User: An arginine stands among the leucines and isoleucines of a mostly helical site on my target, the restriction endonuclease Eco57I from Enterobacterales, or possibly one domain of it. The binder is a nanobody.

Target: MPTLTYLEDSVRDSINQAQDRLKILQAAKIRLLHSMKGPATQEQYQQFTLLLEAVIQAEDIIKVIAYRYHNQPVKPDDEN

Starting nanobody: QVQLQESGGGLVQAGGSLRLSCAASGRNDLVILMGWFRQAPGKEREFVAAIPTVFPGTNYADSVKGRFTISRDNAKNTVYLQMNSLKPEDTAVYYCAANDFYRPTGEYDYWGQGTQVTVSS

The two are predicted to dock like this:
């Protein structure tokens, strides 16, 4: 069954797709962190926090899946 | 490109139950969080519940905890909102929302057209 994990299928299929997804998620994380420093309502801030947690967990999942199926680490382009 | 279609809204008596569905088409691999929002007449849109698509966890607004349950069926690309013990103050248009981290806009990137829930006293 493909899936609970459409992301898992993509990463399993290609290490290059895993790298591309990590780049995209890193960019999203930077934008979310920037938005969280600006003015926001309590509800907006809670939503930014939920989205940021989702990004962090997705990055972790990509790294685990890529190593499991491709037996190599996936490196994002940017330093953490 | 993700399209979201809500269904299951309607008129119900206070204390009753409804189940909303949100079918996603064109789902992509970075739609990793889906949720429900609602907007009552004259009020701001408010968060109701969210569920990740690829990892465990659920999040609820305090006003619906214990009464509403969000769930998913990834094989059908569908998220559900089971609403129990409904109150007149739950009356609103309910919107399904999804993120798409290819082009994040800070909150959710895709929204359905909404489904009306009306709870009569």
């Amino acid at each position: 069954m493909p899936t609970l994990t459409y992301l898992e299928d993509s990463v399993r299929d290609s290490i290059n797709q895993a790298q591309d997804r990590l780049k995209i998620l890193q960019a999203a994380k930077i934008r979310l962190l920037h938005s969280m420093k600006g003015p926001a309502t309590q509800e907006q801030y809670q939503q930014f926090t939920l989205l940021l947690e989702a990004v962090i967990q997705a990055e972790d999942i990509i790294k685990v899946i890529a190593y499991r199926y491709h037996n190599q680490p996936v490196k994002p382009d940017d330093e953490n | 490109q993700v399209q979201l279609q809500e269904s299951g809204g309607g008129l119900v008596q206070a204390g009753g139950s409804l189940r909303l569905s949100c079918a996603a088409s064109g789902r992509n691999d970075l739609v990793i969080l889906m949720g429900w929002f609602r907007q009552a007449p004259g009020k701001e849109r408010e968060f109701v519940a969210a569920i990740p698509t690829v990892f465990p966890g659920t999040n609820y607004a305090d006003s619906v905890k214990g009464r509403f349950t969000i769930s998913r069926d990834n094989a059908k690309n569908t998220v559900y909102l089971q609403m129990n013990s409904l109150k007149p103050e739950d009356t609103a248009v309910y919107y399904c929302a999804a993120n798409d981290f290819y082009r994040p806009t800070g909150e959710y990137d895709y929204w359905g057209q909404g489904t009306q829930v009306t709870v009569s006293s």

How do they meet?

Reply: That arginine is target R21, which forms a salt bridge with binder D29 and a hydrogen bond with binder Y102, numbering sequentially along each chain. The nanobody's CDR loops and part of its framework cover the surrounding helices. All structures and binding effects here are computed estimates that experiments would have to confirm.

User: Binder G106, in CDR3, grazes target L32, F48 and L51. Could G106->M give a tighter hold?

Reply: No, the predicted hold is far looser, and no reliable binding arrangement emerges. Methionine may not fit there, or the loop may need glycine's backbone freedom.

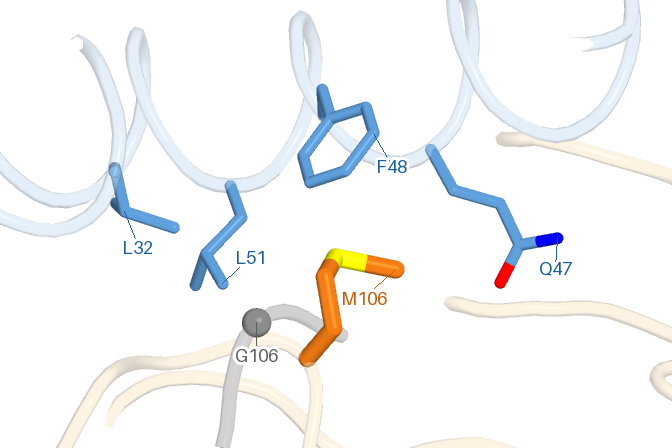
G106->M near target L32, F48 and L51, with the old side chain gray, the new one orange and target residues blue. Only one of the repeated predictions is pictured each time, with dashes for its possible hydrogen bonds; the description keeps to bonds found in a majority of the models.

User: Binder F101, also in CDR3, rests against target L25, A28, L51 and V55. Should F101->Y go into the affinity-maturation round?

Reply: No, it is predicted to undermine binding severely, leaving the nanobody's placement uncertain. Tyrosine's hydroxyl probably suits these nonpolar surroundings poorly.

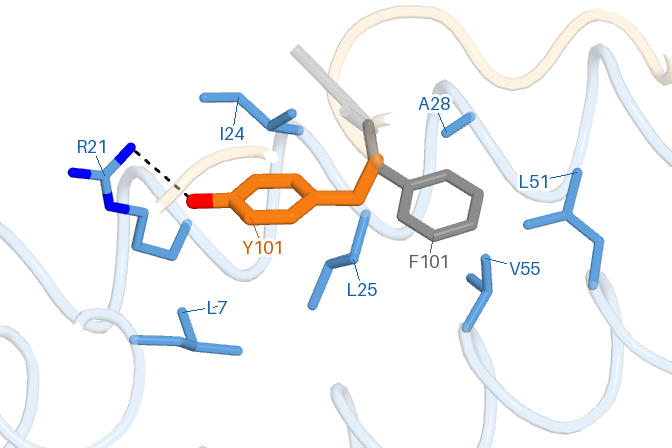
F101->Y among target L25, A28, L51 and V55.

User: In CDR1, binder R27 only brushes target T3, L4 and Y6. Characterise the effect of R27->V.

Reply: Favourable: predicted binding improves greatly, making this the best design so far. V27 settles against target Y6, although binder Y108 loses its hydrogen bond to target Q47. The gain plausibly comes from shedding a long, charged side chain that makes little useful contact.

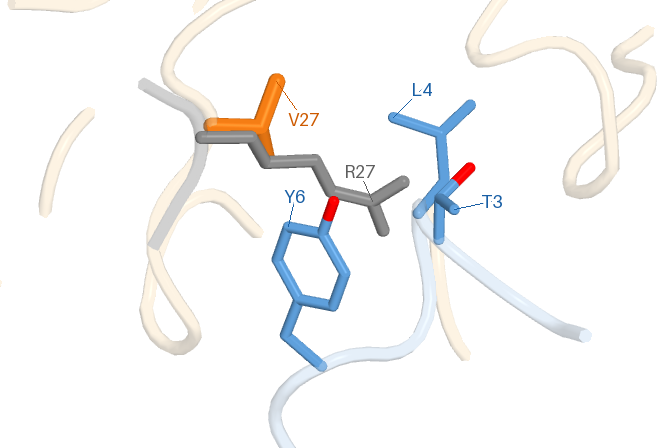
R27->V beside target T3, L4 and Y6.

User: With V27 kept, could E107->N tighten the hold? This CDR3 glutamate lightly touches target F48 and L51.

Reply: No, the modelled hold is looser. N107 grazes only L51, while binder Y108 regains its bond to target Q47. Lost reach or charge may matter, but such faint contacts leave the cause unclear.

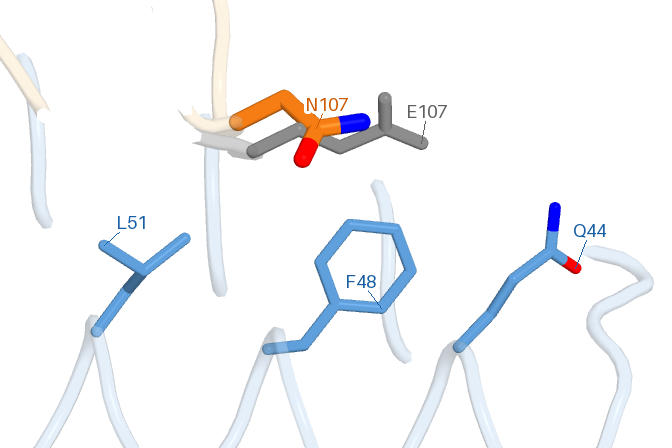
E107->N near target F48 and L51.

User: Binder L30, in CDR1, nestles against target R21, I24 and L25. Is L30->W worth including in maturation?

Reply: No, computed binding falls sharply, and the variant has no dependable docked position. Tryptophan is probably too large for the space leucine fills.

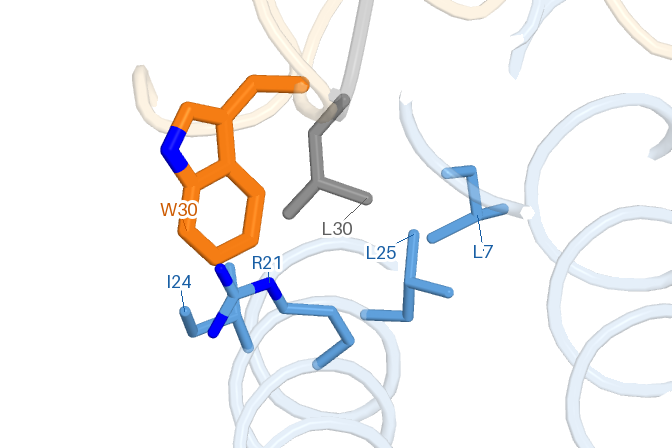
L30->W overlaid on the earlier design's pose, with target R21, I24 and L25.

User: In the best design so far, binder F101 contacts target A54 as well as L25, A28, L51 and V55. How would you characterise F101->I?

Reply: Strongly unfavourable for predicted binding. I101 retains only A28 and V55. Binder I32 picks up target V55, but binder F47 loses its backbone hydrogen bond to target E43, among other shifts. Isoleucine is hydrophobic, yet seems too small to span the pocket as the ring does.

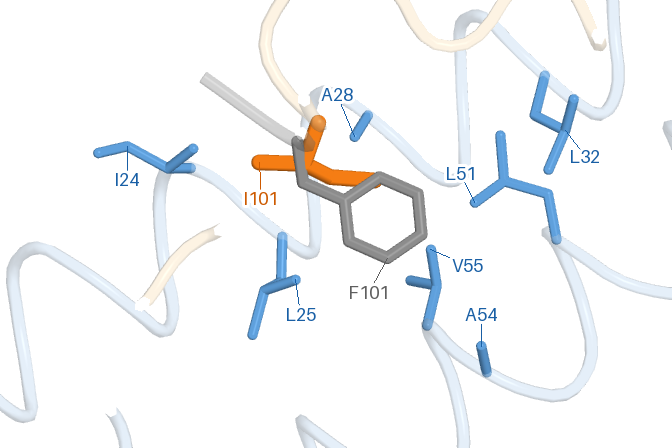
F101->I amid target L25, A28, L51, A54 and V55.

User: Could L30->F grip better where the binder's leucine meets target R21, I24 and L25?

Reply: No, a much looser grip is expected. F30 keeps R21 but leaves I24 and L25, and binder Y102 loses its hydrogen bond to R21. As with tryptophan, an aromatic ring seems the wrong shape for this recess.

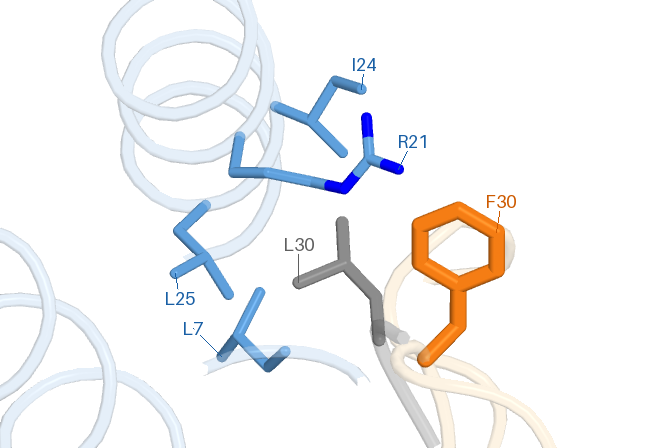
L30->F next to target R21, I24 and L25.

User: Binder T53, in CDR2, just skims target T5. Should T53->Q go forward?

Reply: No, it appears to weaken binding in the model. Q53 still only skims T5. Binder Y108 regains its bond to target Q47, but binder I32 parts from target A58 and binder F55 from target A54. Replacing the short, branched threonine may unsettle neighbouring loops.

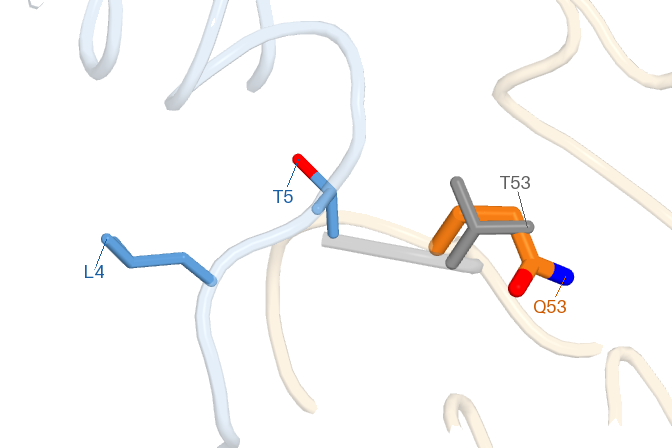
T53->Q near target L4 and T5.

User: What is the effect of F101->Y with V27 present, where the phenylalanine lies against target L25, A28, L51, A54 and V55?

Reply: Unfavourable: predicted binding again suffers badly. Y101 keeps L25 and V55 and hydrogen-bonds to the backbone of L51, but no longer packs against A28, L51 or A54. Accommodating the hydroxyl apparently costs more than the bond repays.

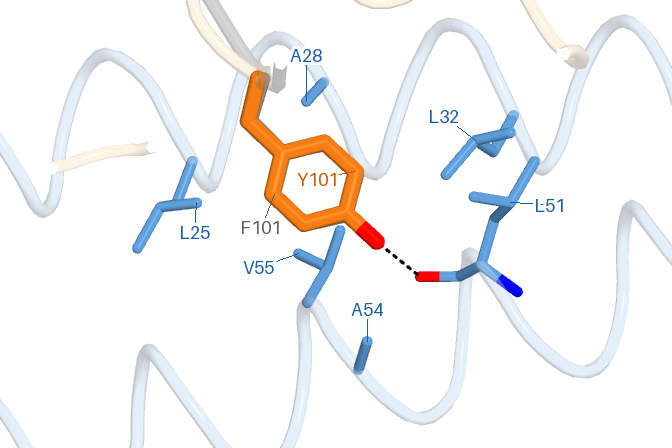
F101->Y surrounded by target L25, A28, L51, A54 and V55.

User: Binder I32, in CDR1, sits on target A54 and A58. Could I32->Y strengthen the hold?

Reply: No, the predicted hold is far weaker, with no trustworthy model of the complex. Small alanines let the binder approach the helix closely, probably leaving no room for tyrosine.

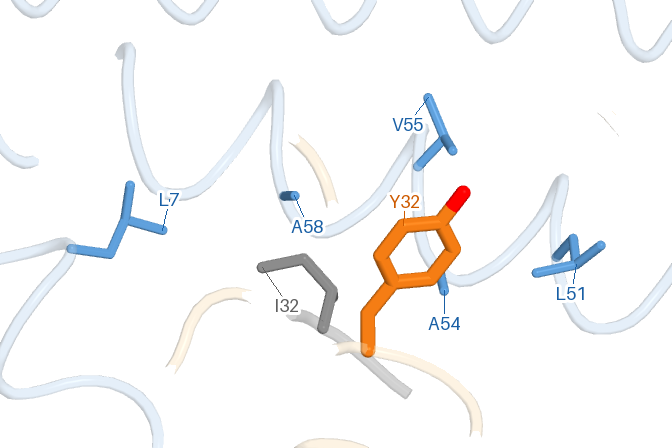
I32->Y facing target A54, V55 and A58.

User: Binder D29, in CDR1, has the salt bridge to target R21, hydrogen-bonds to S10 and leans on Y6 and L7. Does D29->Y belong in the maturation round?

Reply: No, it is expected to damage binding heavily, and no convincing placement is found. Tyrosine removes the charge that pairs with R21 and adds bulk, and either could be responsible.

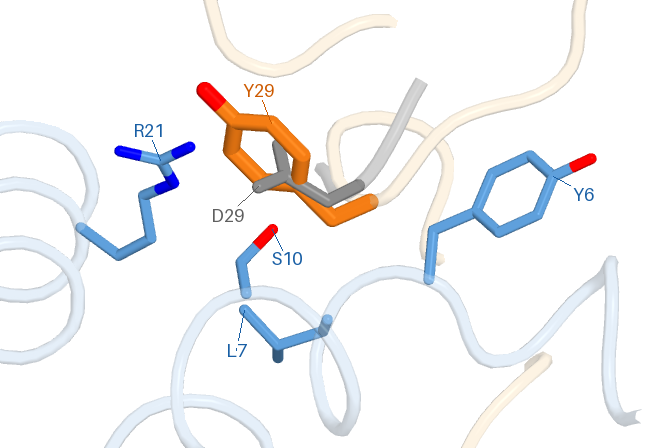
D29->Y overlaid on the earlier design's pose, with target Y6, L7, S10 and R21.

User: Characterise D29->E, which changes the same partner of target S10 and R21 but keeps its charge.

Reply: Unfavourable: modelled binding suffers, though less than with tyrosine. E29 preserves the salt bridge and touches Y6, L7 and S10, but the hydrogen bond to S10 is gone. New contacts from binder F47 and Y108 do not compensate. Aspartate's shorter reach seems to serve S10 and R21 together.

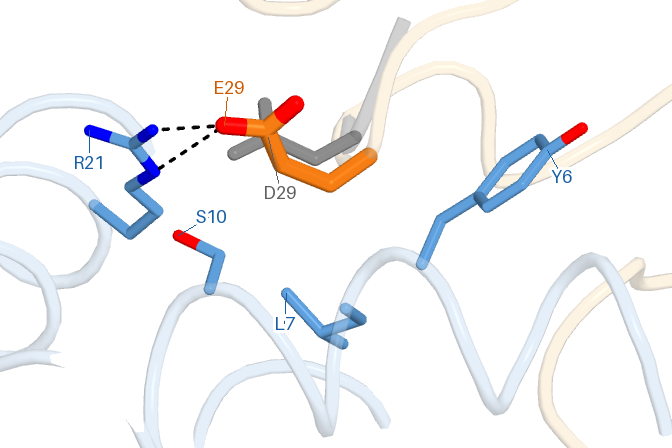
D29->E between target Y6, L7, S10 and R21.

User: Could D29->Q hold on more tightly than the aspartate bonded to target S10 and R21?

Reply: No, the computed hold is much looser, and the nanobody's position becomes uncertain. Glutamine is about the size of glutamate yet fares worse, suggesting that the negative charge itself matters.

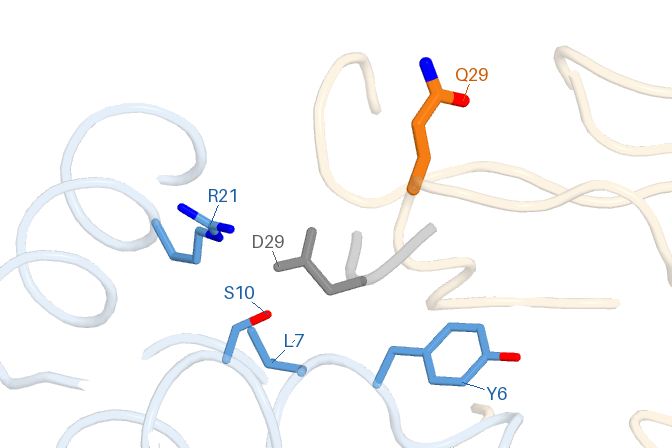
D29->Q overlaid on the earlier design's pose, with target Y6, L7, S10 and R21.

User: Binder F55, in CDR2, lies along target A54 and Q57. Should F55->Y enter the maturation round?

Reply: Yes, it is predicted to boost binding, and the variant with V27 and Y55 becomes the best design so far. Y55 keeps both contacts, reaches target I61 and hydrogen-bonds to the backbone of A54. Here the hydroxyl seems to find a partner without sacrificing the ring's packing.

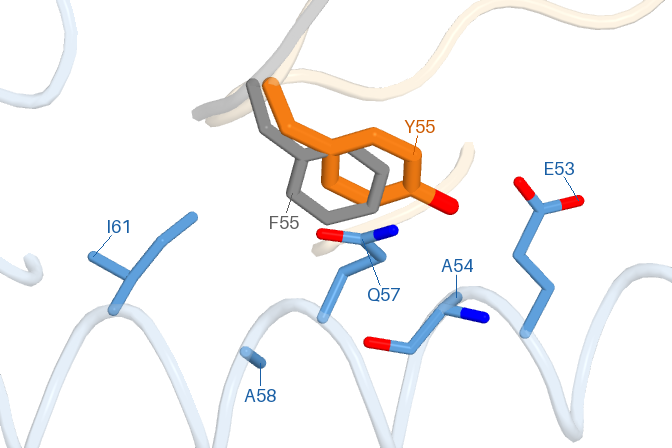
F55->Y alongside target A54, Q57 and I61.

User: With Y55 carried forward, binder F101 still contacts target L25, A28, L51, A54 and V55. What does F101->I do now?

Reply: It is unfavourable for predicted binding, though less drastically than before. I101 touches L25, A28 and V55 but misses L51 and A54. Despite some new contacts elsewhere, binder Y55 and Y102 lose their hydrogen bonds to target A54 and R21. An underfilled pocket may shift the surrounding loops.

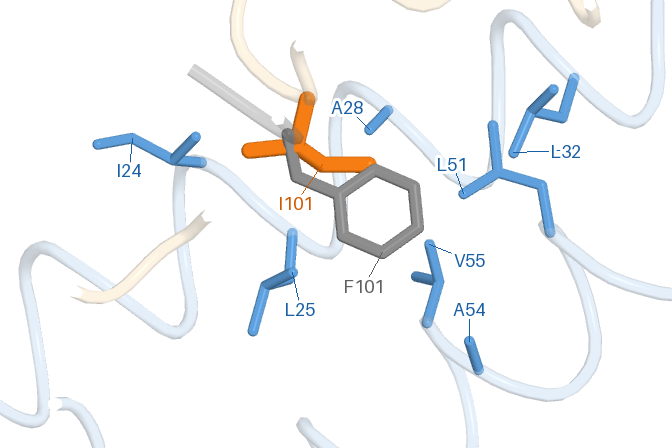
F101->I with target L25, A28, L51, A54 and V55.

User: Could I32->Y tighten the hold in this background, where the binder's isoleucine still rests on target A54 and A58?

Reply: No, a far looser hold is predicted again, without a credible bound arrangement. Crowding against the helix remains the likely cause.

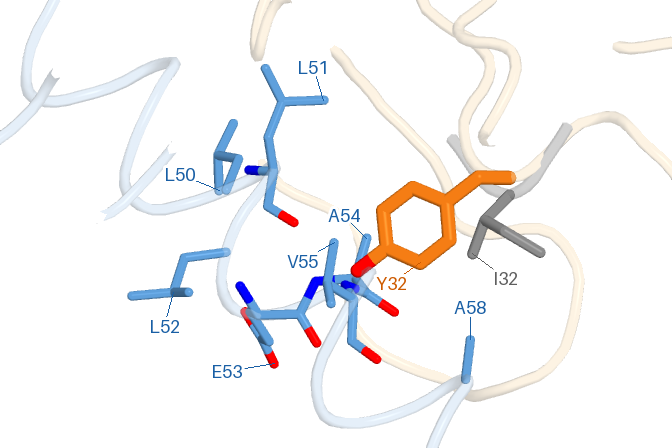
I32->Y overlaid on the earlier design's pose, with target A54, V55 and A58.

User: Binder L30 touches the positively charged target R21, plus I24 and L25. Should L30->E be taken into maturation?

Reply: No, modelled binding drops steeply, and no reliable pose emerges. R21 already has binder D29 as a partner, and a carboxylate against I24 and L25 would probably trade hydrophobic packing for a poorly solvated charge.

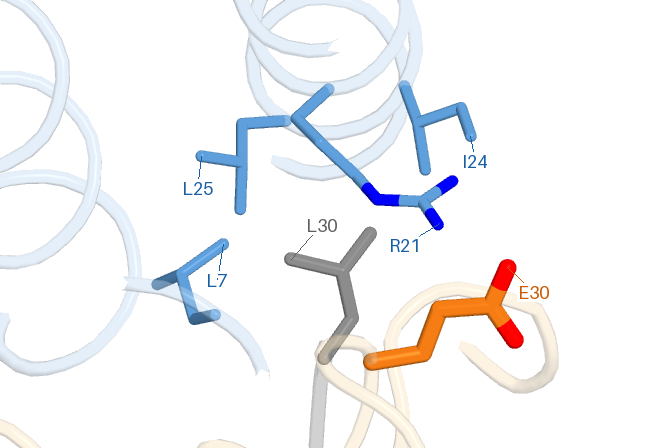
L30->E overlaid on the earlier design's pose, with target R21, I24 and L25.

User: Binder V27 rests on target Y6. Characterise the effect of V27->A.

Reply: Neutral: predicted binding is essentially unaltered, so V27 stays. A27 also contacts Y6, and binder Y108 regains its bond to target Q47. The earlier gain therefore probably owes more to removing arginine than to valine's particular shape.

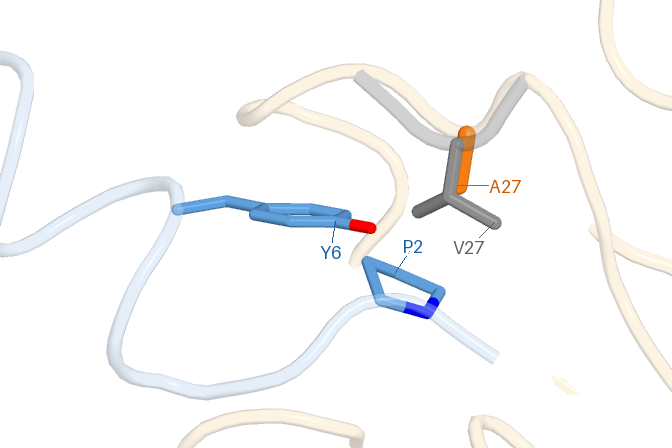
V27->A near target P2 and Y6.

User: Which design is best overall?

Reply: The one with the substitutions R27->V and F55->Y. It is predicted to bind far better than the starting nanobody, with moderate confidence in the modelled interface.

Final nanobody: QVQLQESGGGLVQAGGSLRLSCAASGVNDLVILMGWFRQAPGKEREFVAAIPTVYPGTNYADSVKGRFTISRDNAKNTVYLQMNSLKPEDTAVYYCAANDFYRPTGEYDYWGQGTQVTVSS

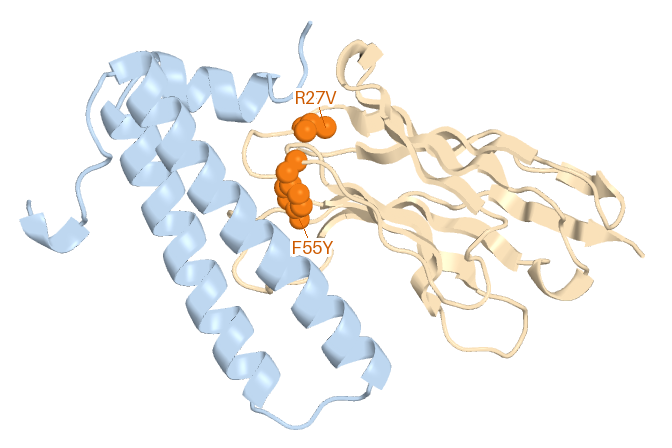
The whole final complex, with the target pale blue, the binder pale orange and side chains that differ from the start as orange spheres.

User: What does this target want from a binder?

Reply: The predictions favour a closely fitted hydrophobic core with a few well-placed polar groups. Binder F101 supplies a plain aromatic ring for the pocket lined by target L25, A28, L51, A54 and V55. Binder L30 and I32 provide branched aliphatic side chains against target I24 and L25, and A54 and A58, respectively. Binder D29 offers a short acid that engages both target R21 and S10.

Toward the edges, the models prefer a small nonpolar residue at binder position 27, against target Y6, and tyrosine at 55, bonded to the backbone of target A54. Binder L33, F47, V54 and Y102 also make contacts, but their preferences are untested.

The predictions argue against larger aromatic residues at binder positions 30 and 32, an acid at 30, a neutral or longer side chain at 29, tyrosine or isoleucine at 101, and arginine at 27. They also favour keeping binder T53, G106 and E107 over the replacements tried, so light contact does not mean a position is free to change.